# A nanobody against a thioredoxin domain, variant by variant

Our target was a thioredoxin domain-containing protein from Andropogoneae, possibly just one domain of it.

Target sequence: MGCCGSSAVDDEEHLDYSSGRVTIIPDLKCWEQKLEEANELGQTVVVKFSATWCGPCRNAAPLYAELSLKHSDLVFFSIDVDELPELVTQFDVRATPTFIFMRDMKEIDKLVGGNQEELQKKFDPYCQ

Starting nanobody, numbered sequentially along the chain: EVQLVESGGGLVQAGGSLRLSCVASGITIENIPMAWYRQPPGNERDWVATISRRFTYYADSVKGRFTVSRDNAKNTLYLQMNSLEPEDTATYYCWDKDNKIWGQGTLVTVSS

Computed backbone of the complex, before any changes:
């Protein structure tokens, strides 16, 4: 079984990414493969760390899916913090949702929390 | 049938070292993610370390002190634990992340 390659509704989390291009990363094998693929193409990766018990994570999901369609030059992942403690520790994720921006296999930016205006500003071409 | 059997636990003084082993049968562990968890007395299982095909990962509490590795010829996962502290006292389990199979556990007790 290879990595999931398309957006899906997560049965346990009730996160609906079906309107977008969000890739759900279920395990380390998928993470390592998909990140390597993005790095080989020189793409910036956005990672949303979420949990099934997290209301703000569900509230942010439609905007995240929308952003994935709008920014086709970026790669969008979703990770369940309870399934991948390895990555939670690697990126020092202490709250959900947390959005990690990556390039060249390295974190380049981080947004903590589900504030949709702040999330949208991260993709604004005019950065202040 | 897939089985994971841990060994190497015991009583050790603070500052000491132990190496835990997890022998796998029924699967080949060479390229699959394998992990160590621990369950302190009266607490839930906490993630300790993972080895994947490409990388090793460590919880902050053990980073620099513990090393996860595997010997593919022996189909065995190892956890080298150095500079042990009383807070490391726990039952240690190996975990096959893909097949979702736990070992039976090996007890480590670190005396002050």
């Amino acid at each position: 079984m290879g990595c999931c390659g398309s957006s899906a509704v997560d049965d346990e989390e009730h996160l609906d990414y079906s309107s977008g291009r969000v890739t759900i990363i279920p395990d380390l094998k998928c993470w390592e493969q998909k990140l390597e693929e993005a790095n080989e193409l020189g793409q910036t990766v956005v990672v949303k760390f979420s949990a099934t018990w997290c209301g703000p994570c569900r509230n942010a999901a439609p905007l995240y899916a929308e952003l994935s369609l709008k920014h086709s030059d970026l790669v969008f992942f979703s990770i369940d913090v309870d399934e991948l403690p390895e990555l939670v520790t690697q990126f020092d994720v202490r709250a959900t949702p947390t959005f990690i921006f990556m390039r060249d296999m390295k974190e380049i930016d981080k947004l903590v929390g589900g504030n949709q205006e702040e999330l949208q500003k991260k993709f604004d071409p005019y950065c202040q | 049938e897939v089985q994971l059997v841990e060994s190497g636990g015991g009583l050790v003084q603070a500052g000491g070292s132990l190496r835990l082993s997890c022998v796998a049968s029924g699967i080949t562990i060479e390229n699959i993610p394998m992990a160590w968890y621990r369950q302190p007395p009266g607490n839930e299982r906490d993630w300790v370390a993972t080895i994947s095909r490409r990388f090793t990962y460590y919880a902050d509490s053990v980073k620099g002190r513990f090393t996860v590795s595997r010997d593919n010829a022996k189909n065995t996962l190892y956890l080298q634990m150095n500079s042990l502290e009383p807070e490391d006292t726990a039952t240690y389990y190996c975990w096959d992340k893909d097949n979702k199979i736990w070992g039976q556990g090996t007890l480590v007790t670190v005396s002050s």

Every structure and outcome here is a computed prediction, and none has been checked by experiment.

## 1. S52R, R54P and Y57L

We began in the binder's CDR2, with S52R, R54P and Y57L. Ser52 hydrogen-bonded to the target's Glu32, and Arg54 formed a salt bridge with its Glu36. Tyr57 lay against the target's Leu28 and Glu86 and also hydrogen-bonded to Glu32.

This variant was predicted to stick far worse than the template, our best design so far, which here was the starting nanobody. It had no reliable binding pose. Lost hydrogen bonds or a proline-stiffened loop could have been responsible.

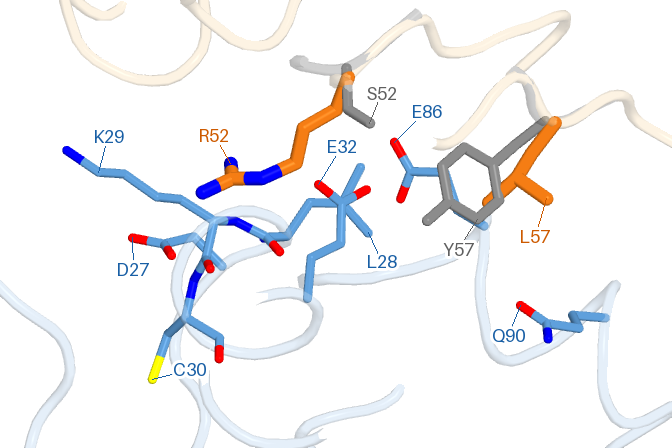
Y57L and S52R overlaid on the template's pose near the target's Leu28, Glu32 and Glu86, with old side chains gray, new ones orange and target residues blue. Here and below, any dashes link polar atoms that lie close in one sampled model; the text counts only contacts that most of the models share.

## 2. S52N, R54H and Y57R

Next came S52N, R54H and Y57R, replacing the same binder residues that reached the target's Leu28, Glu32, Glu36 and Glu86.

Judged against the template, these mutations greatly diminished predicted binding. The nanobody could not be placed with confidence. Polar side chains, even an arginine offered to an acidic surface, apparently could not stand in for the original set.

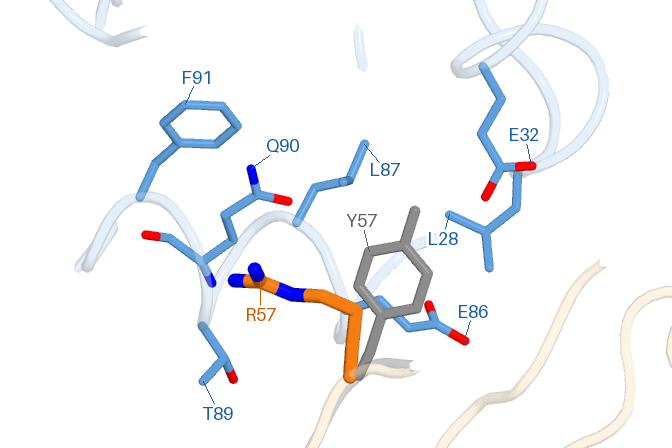
Y57R overlaid on the template's pose near the target's Leu28, Glu32 and Glu86.

## 3. D98R

In CDR3, D98R reversed the charge of the binder's Asp98, which sat close to another negative residue, the target's Asp27.

The variant ranked far below the template for predicted binding, and its position on the target was uncertain. You might have expected that removing a repulsion would help, and the contacts did not explain the result.

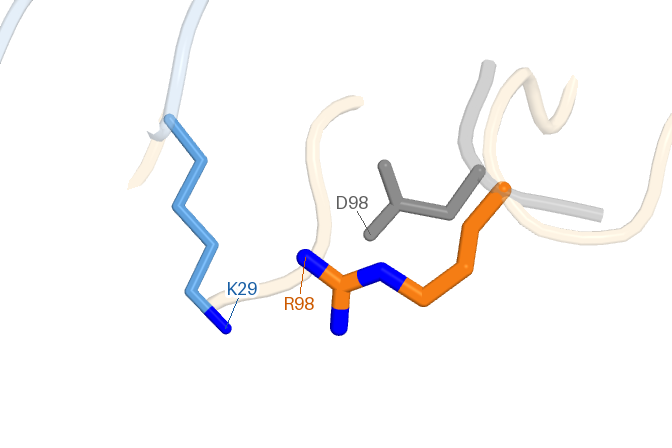
D98R overlaid on the template's pose beside the target's Lys29.

## 4. Y57N and Y58M

Y57N and Y58M replaced neighboring CDR2 tyrosines. Tyr57 spanned the target's Leu28, Glu32 and Glu86, whereas Tyr58 only grazed its Thr89.

Predicted binding was far worse than the template's, with no dependable pose. Tyr57 had more to lose, making it the likelier cause, though the mutations were not separated.

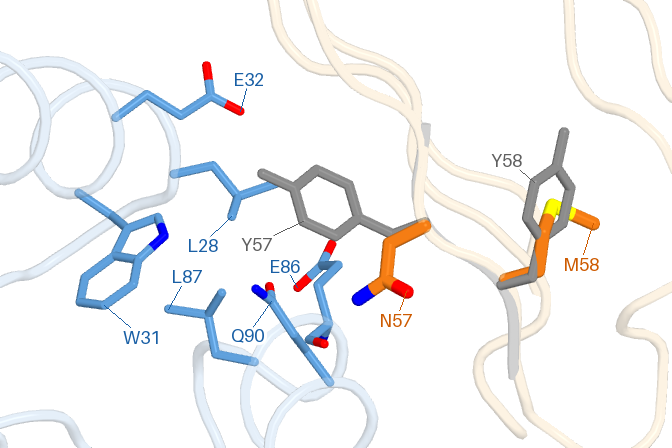
Y57N and Y58M overlaid on the template's pose near the target's Leu28, Glu32 and Glu86.

## 5. F55Q

F55Q put a polar amide in place of the binder's Phe55, a CDR2 ring resting against the target's Glu32.

In the model, this variant seemed to bind far less strongly than the template and found no settled position. The ring may have covered the nonpolar stem of the glutamate, or supported the shape of CDR2, in a way that glutamine could not.

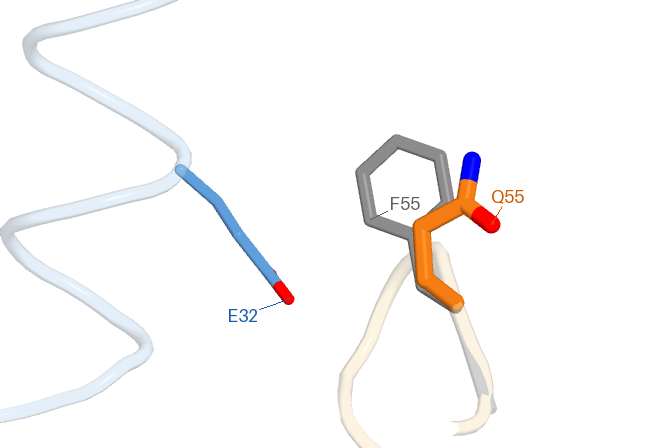
F55Q overlaid on the template's pose beside the target's Glu32.

## 6. Y57Q

Y57Q changed only the binder's Tyr57, with its packing against the target's Leu28 and Glu86 and its hydrogen bond to Glu32.

The predicted advantage went to the template, by a wide margin, and no trustworthy pose emerged. Glutamine can donate a hydrogen bond but lacks a broad ring, so polarity alone was probably insufficient here.

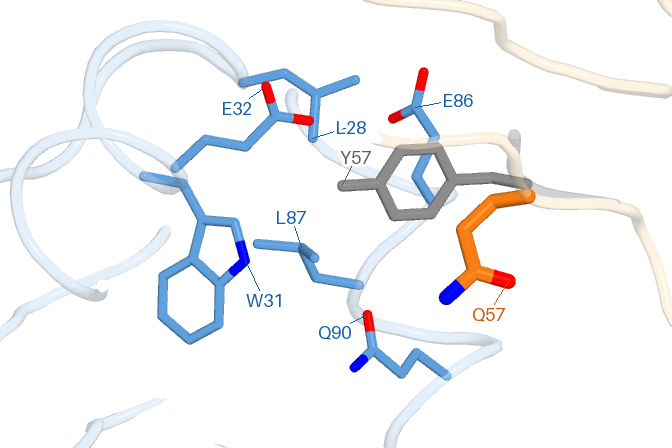
Y57Q overlaid on the template's pose near the target's Leu28, Glu32 and Glu86.

## 7. R54I and Y57N

R54I replaced the binder arginine paired with the target's Glu36, while Y57N shortened the residue touching Leu28, Glu32 and Glu86.

The binder bearing both was expected to stick far worse than the template, and its placement was unreliable. Losing the tyrosine could have been enough, so we learned little about isoleucine at position 54.

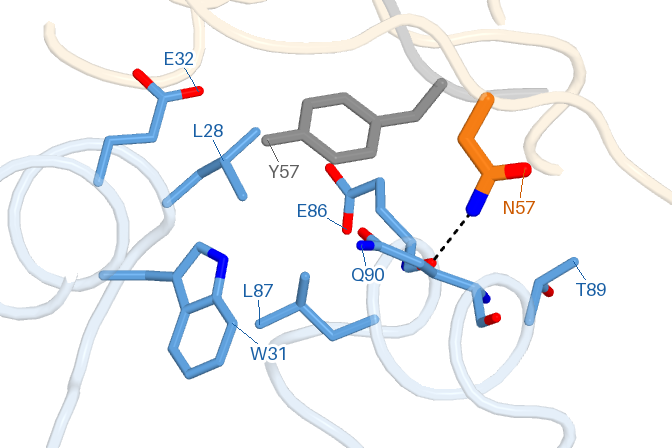
Y57N among the target's Leu28, Glu32, Glu86 and Leu87.

## 8. F55Q and Y57N

F55Q and Y57N exchanged the binder's rings beside the target's Glu32 for amides. Phe55 had packed there, and Tyr57 had hydrogen-bonded there while also touching Leu28 and Glu86.

Relative to the template, the pair conferred much weaker predicted binding, without a convincing pose. That fitted the earlier single mutations, which suggested that amides were poor substitutes for these rings.

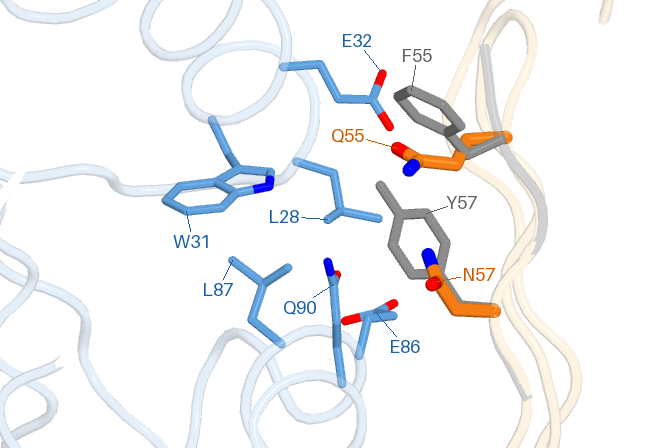
Y57N and F55Q overlaid on the template's pose near the target's Leu28, Glu32 and Glu86.

## 9. R53H, F55V and Y58W

R53H, F55V and Y58W all fell in CDR2. The binder's Phe55 leaned on the target's Glu32, while Arg53 only brushed that glutamate and Tyr58 brushed Thr89.

Benchmarked against the template, the variant ranked lower for predicted binding. Its pose was again in doubt. Valine may have been too small to replace the phenylalanine, but the other mutations could also have contributed.

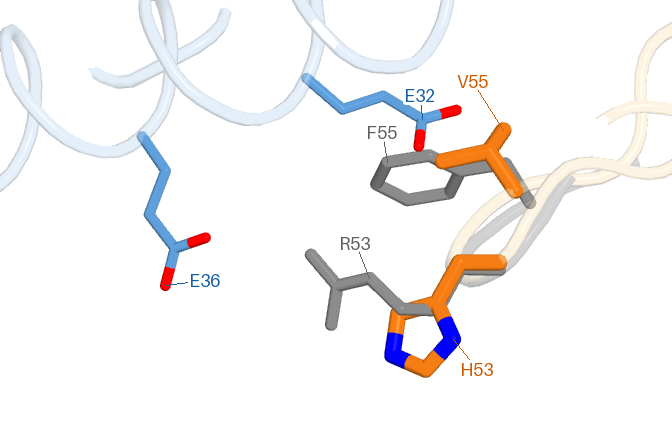
F55V and R53H near the target's Glu32 and Glu36.

## 10. R54L

R54L on its own put a hydrophobic residue in place of the binder's Arg54, the salt-bridge partner of the target's Glu36.

Predicted binding was better than the template's, and this variant became our new template. Leu54 packed against the target's Glu32 and hydrogen-bonded to it through the backbone. The binder's Arg53 took over the Glu36 salt bridge and gained its own backbone hydrogen bond to Glu32, while Pro33 in CDR1 met the target's Leu28.

So the charge pairing survived by moving next door. Leucine probably let the loop settle more closely against the target's helix.

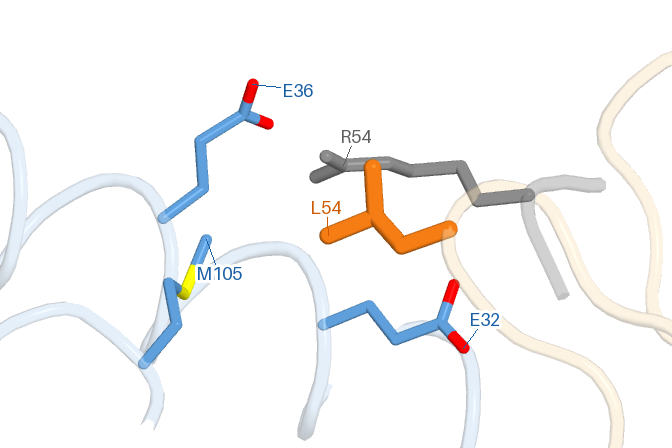
R54L near the target's Glu32, Glu36 and Met105.

## 11. R53K and F55I

R53K and F55I flanked the new leucine. The binder's Arg53 now engaged the target's Glu32 and Glu36, and Phe55 still lay against Glu32.

This variant appeared, by prediction, to bind far less strongly than the template, and it could not be positioned reliably. Charge and hydrophobicity were both conserved, so shape may have mattered: lysine lacks arginine's flat, branched tip, and isoleucine lacks a ring.

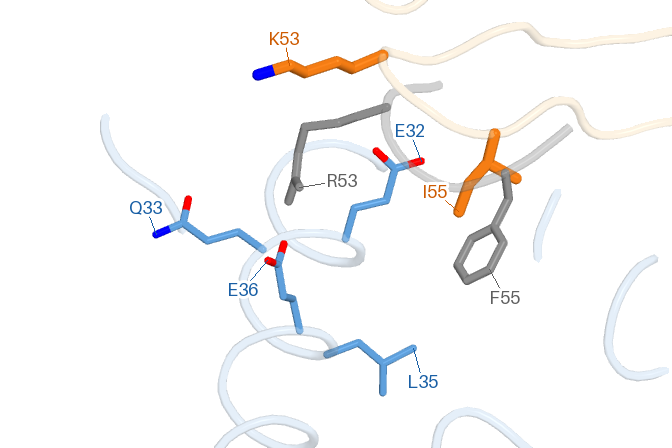
R53K and F55I near the target's Glu32, Leu35 and Glu36.

## 12. T28I, E30G and L54R

T28I and E30G altered binder residues in CDR1 with no lasting target contact. L54R restored arginine where leucine had packed and made a backbone hydrogen bond with the target's Glu32.

The computed comparison strongly favored the template, and the variant had no credible pose. Reversing R54L presumably gave up its benefit, although glycine might also have loosened CDR1.

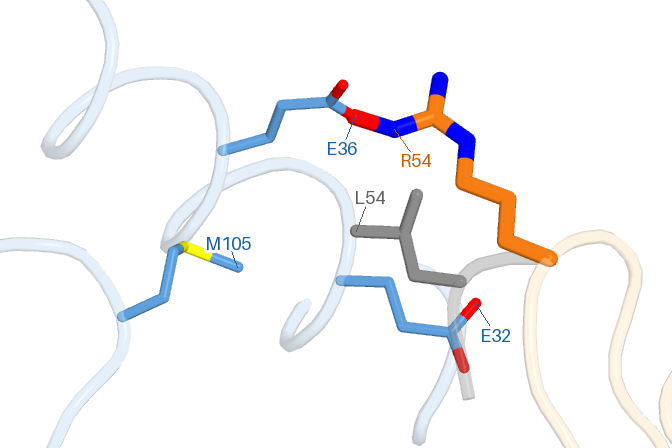
L54R near the target's Glu32, Glu36 and Met105.

## 13. P33Q and Y57K

P33Q and Y57K replaced binder residues that both touched the target's Leu28. In this template, Tyr57 also packed against Glu86 and Leu87 and kept its hydrogen bond to Glu32.

The variant was predicted to stick far worse than the template, with its docking unresolved. Flexible, polar side chains probably made a poor cover for Leu28, even with lysine's charge complementing the nearby glutamates.

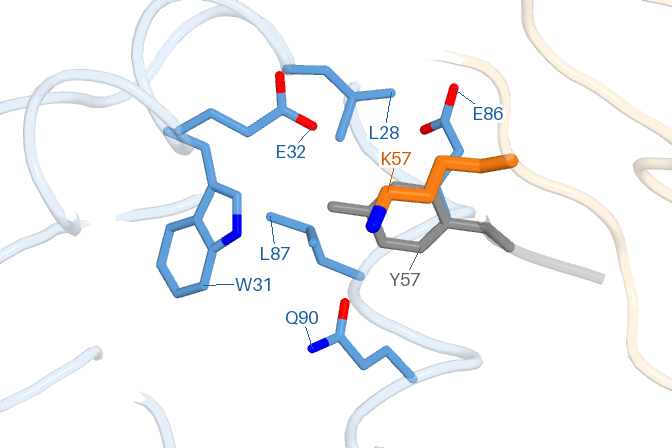
Y57K among the target's Leu28, Glu32, Glu86 and Leu87.

## 14. R53K and F55D

R53K returned, this time with F55D. The binder's Arg53 had paired with the target's Glu36 and made a backbone hydrogen bond to Glu32, against which Phe55 rested.

Judged against the template, the mutations diminished predicted binding. Lys53 only skimmed Glu32, without the salt bridge, and Asp55 made no persistent contact. The binder's Leu54 lost its backbone hydrogen bond, and Tyr57 no longer reached the target's Leu87. CDR2 seemed to have loosened, perhaps through the missing ring, the lysine, or an aspartate facing an acidic helix.

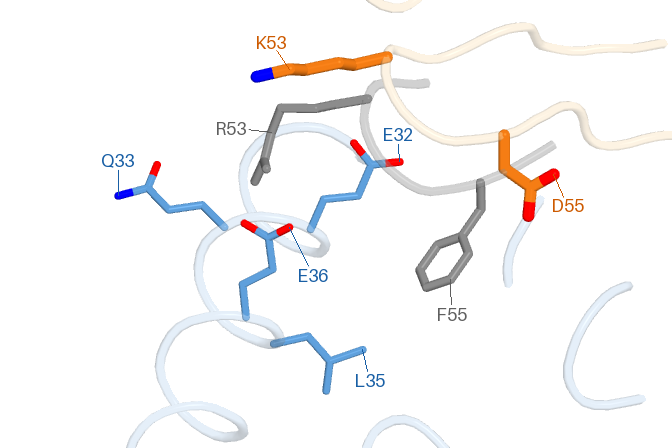
R53K and F55D near the target's Glu32, Leu35 and Glu36.

## 15. P33L, L54I and Y57T

P33L, L54I and Y57T changed the binder's proline on the target's Leu28, its leucine on Glu32, and the tyrosine spanning those residues along with Glu86 and Leu87.

The variant ranked far beneath the template in predicted binding, and no pose could be trusted. Threonine was probably too short to do the tyrosine's job, which left the other mutations hard to judge.

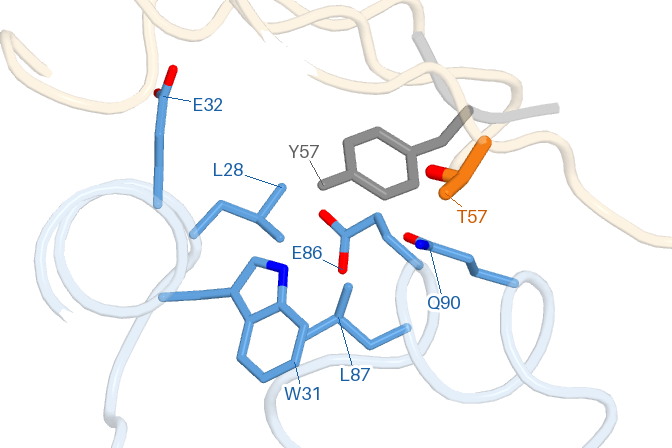
Y57T among the target's Leu28, Glu32, Glu86 and Leu87.

## 16. N31D and K97A

N31D changed a CDR1 residue with no regular target contact. K97A trimmed the binder's Lys97 in CDR3, which packed against the target's Leu28 and formed a salt bridge with Glu86.

Predicted binding was better than the template's, so both mutations were carried forward. Neither Asp31 nor Ala97 held a steady contact, but the binder's Asp98 gained a salt bridge with the target's Lys29. Removing the lysine may have let CDR3 shift, or added negative charge may have suited Lys29. We could not credit either mutation alone.

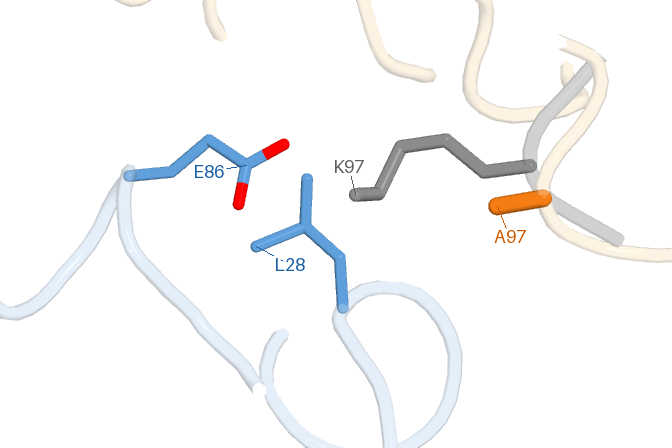
K97A near the target's Leu28 and Glu86.

## 17. I32N, M34I and D98R

I32N and M34I changed CDR1 residues that did not consistently touch the target. With them came D98R, replacing the binder aspartate now paired with the target's Lys29.

The model suggested that this variant bound more strongly, and it became the template. Asn32 hydrogen-bonded to the target's Lys29, while Ile34 still made no steady contact. Arg98 formed a salt bridge with the target's Asp27 and packed against Lys29 despite their like charges. The binder's Lys100 also gained a salt bridge with the target's Glu83.

Remember that D98R alone had been strongly unfavorable in the starting nanobody. Its effect probably depended on its surroundings, perhaps the absence of Lys97 or the presence of Asn32.

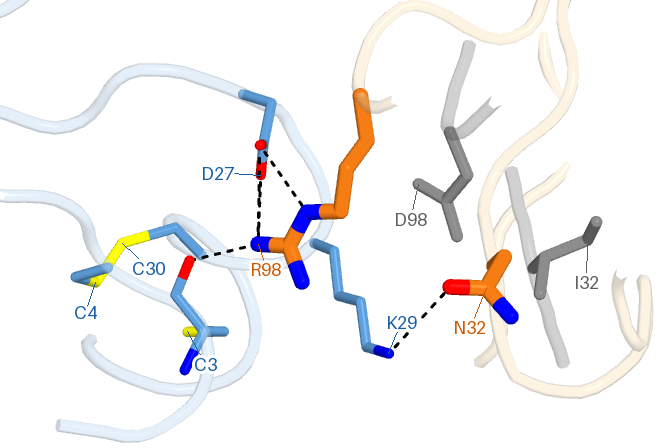
D98R and I32N near the target's Asp27, Lys29 and Cys30.

## 18. Y57L

Y57L now appeared alone. The binder's Tyr57 still packed against the target's Leu28 and Glu86 and hydrogen-bonded to Glu32.

The template held a large predicted advantage, and the variant lacked a reliable pose. Leucine kept hydrophobicity, just as glutamine had kept hydrogen bonding, and neither sufficed. This site probably needed the tyrosine's combination of ring and hydroxyl.

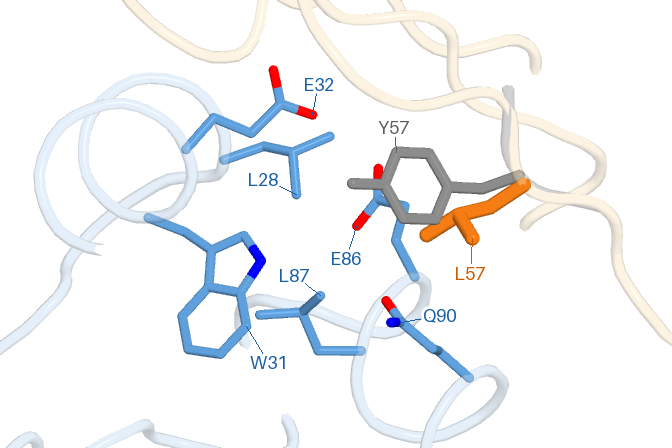
Y57L overlaid on the template's pose near the target's Leu28, Glu32 and Glu86.

## 19. A35R

A35R placed a long, positive side chain at the binder's Ala35 in CDR1, which only just reached the target's Glu86.

The variant was predicted to stick about as well as the template, which we kept. Arg35 formed a salt bridge with the target's Glu86, packed against Pro85 and hydrogen-bonded to the backbone of Glu83. However, the binder's Arg98 lost its Asp27 salt bridge and Lys29 packing, and Lys100 lost its pairing with Glu83. The gains and losses apparently cancelled.

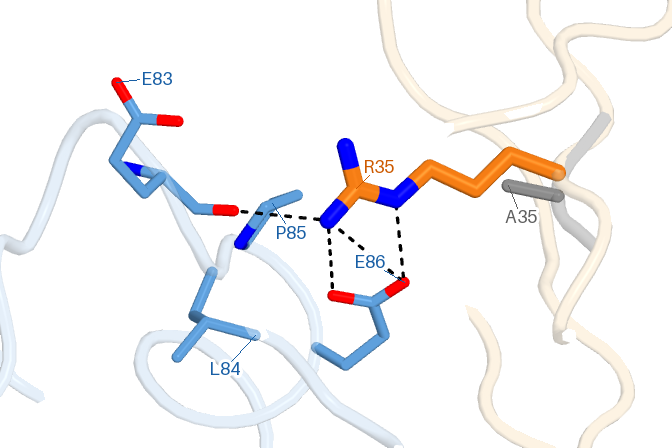
A35R near the target's Glu83, Pro85 and Glu86.

## What this target wanted from a binder

The best design was variant 17, carrying N31D, I32N, M34I, R54L, K97A and D98R. It was predicted to bind far better than the starting nanobody, with moderate confidence in its interface.

Final sequence: EVQLVESGGGLVQAGGSLRLSCVASGITIEDNPIAWYRQPPGNERDWVATISRLFTYYADSVKGRFTVSRDNAKNTLYLQMNSLEPEDTATYYCWDARNKIWGQGTLVTVSS

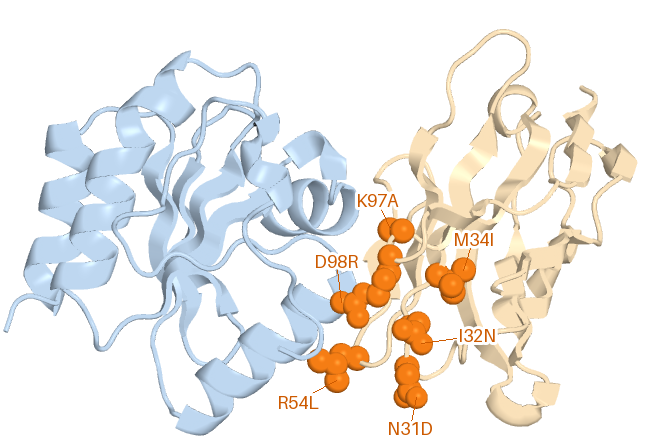
The whole final complex, with the target pale blue, the binder pale orange and side chains that differ from the start as orange spheres.

The predictions favored a CDR2 fitted closely to the target's helices. That meant tyrosine at binder position 57, spanning Leu28, Glu32 and Glu86, a small hydrogen-bonding serine at 52, arginine at 53 for Glu36, and leucine at 54 against Glu32 and Glu36. They also favored keeping Phe55, although it was not among the final design's main contacts.

The binder's Trp47 covered the target's Pro85, Glu86 and Thr89, and its Thr50 hydrogen-bonded to Glu86, but neither was varied. The binder's Pro33 packed against the target's Leu28 and Lys29. Around this core, the predictions favored a combination of polar Asn32 for the target's Lys29 and positive Arg98 and Lys100 for its Asp27 and Glu83, with alanine at binder position 97.

They argued against replacing Tyr57 or Phe55 with the nonaromatic residues tried, and against adding positive charge simply because this surface was acidic. A salt bridge could be given up in a better-ranked design, or gained with no net benefit, so each charge was best judged by what happened to the contacts around it.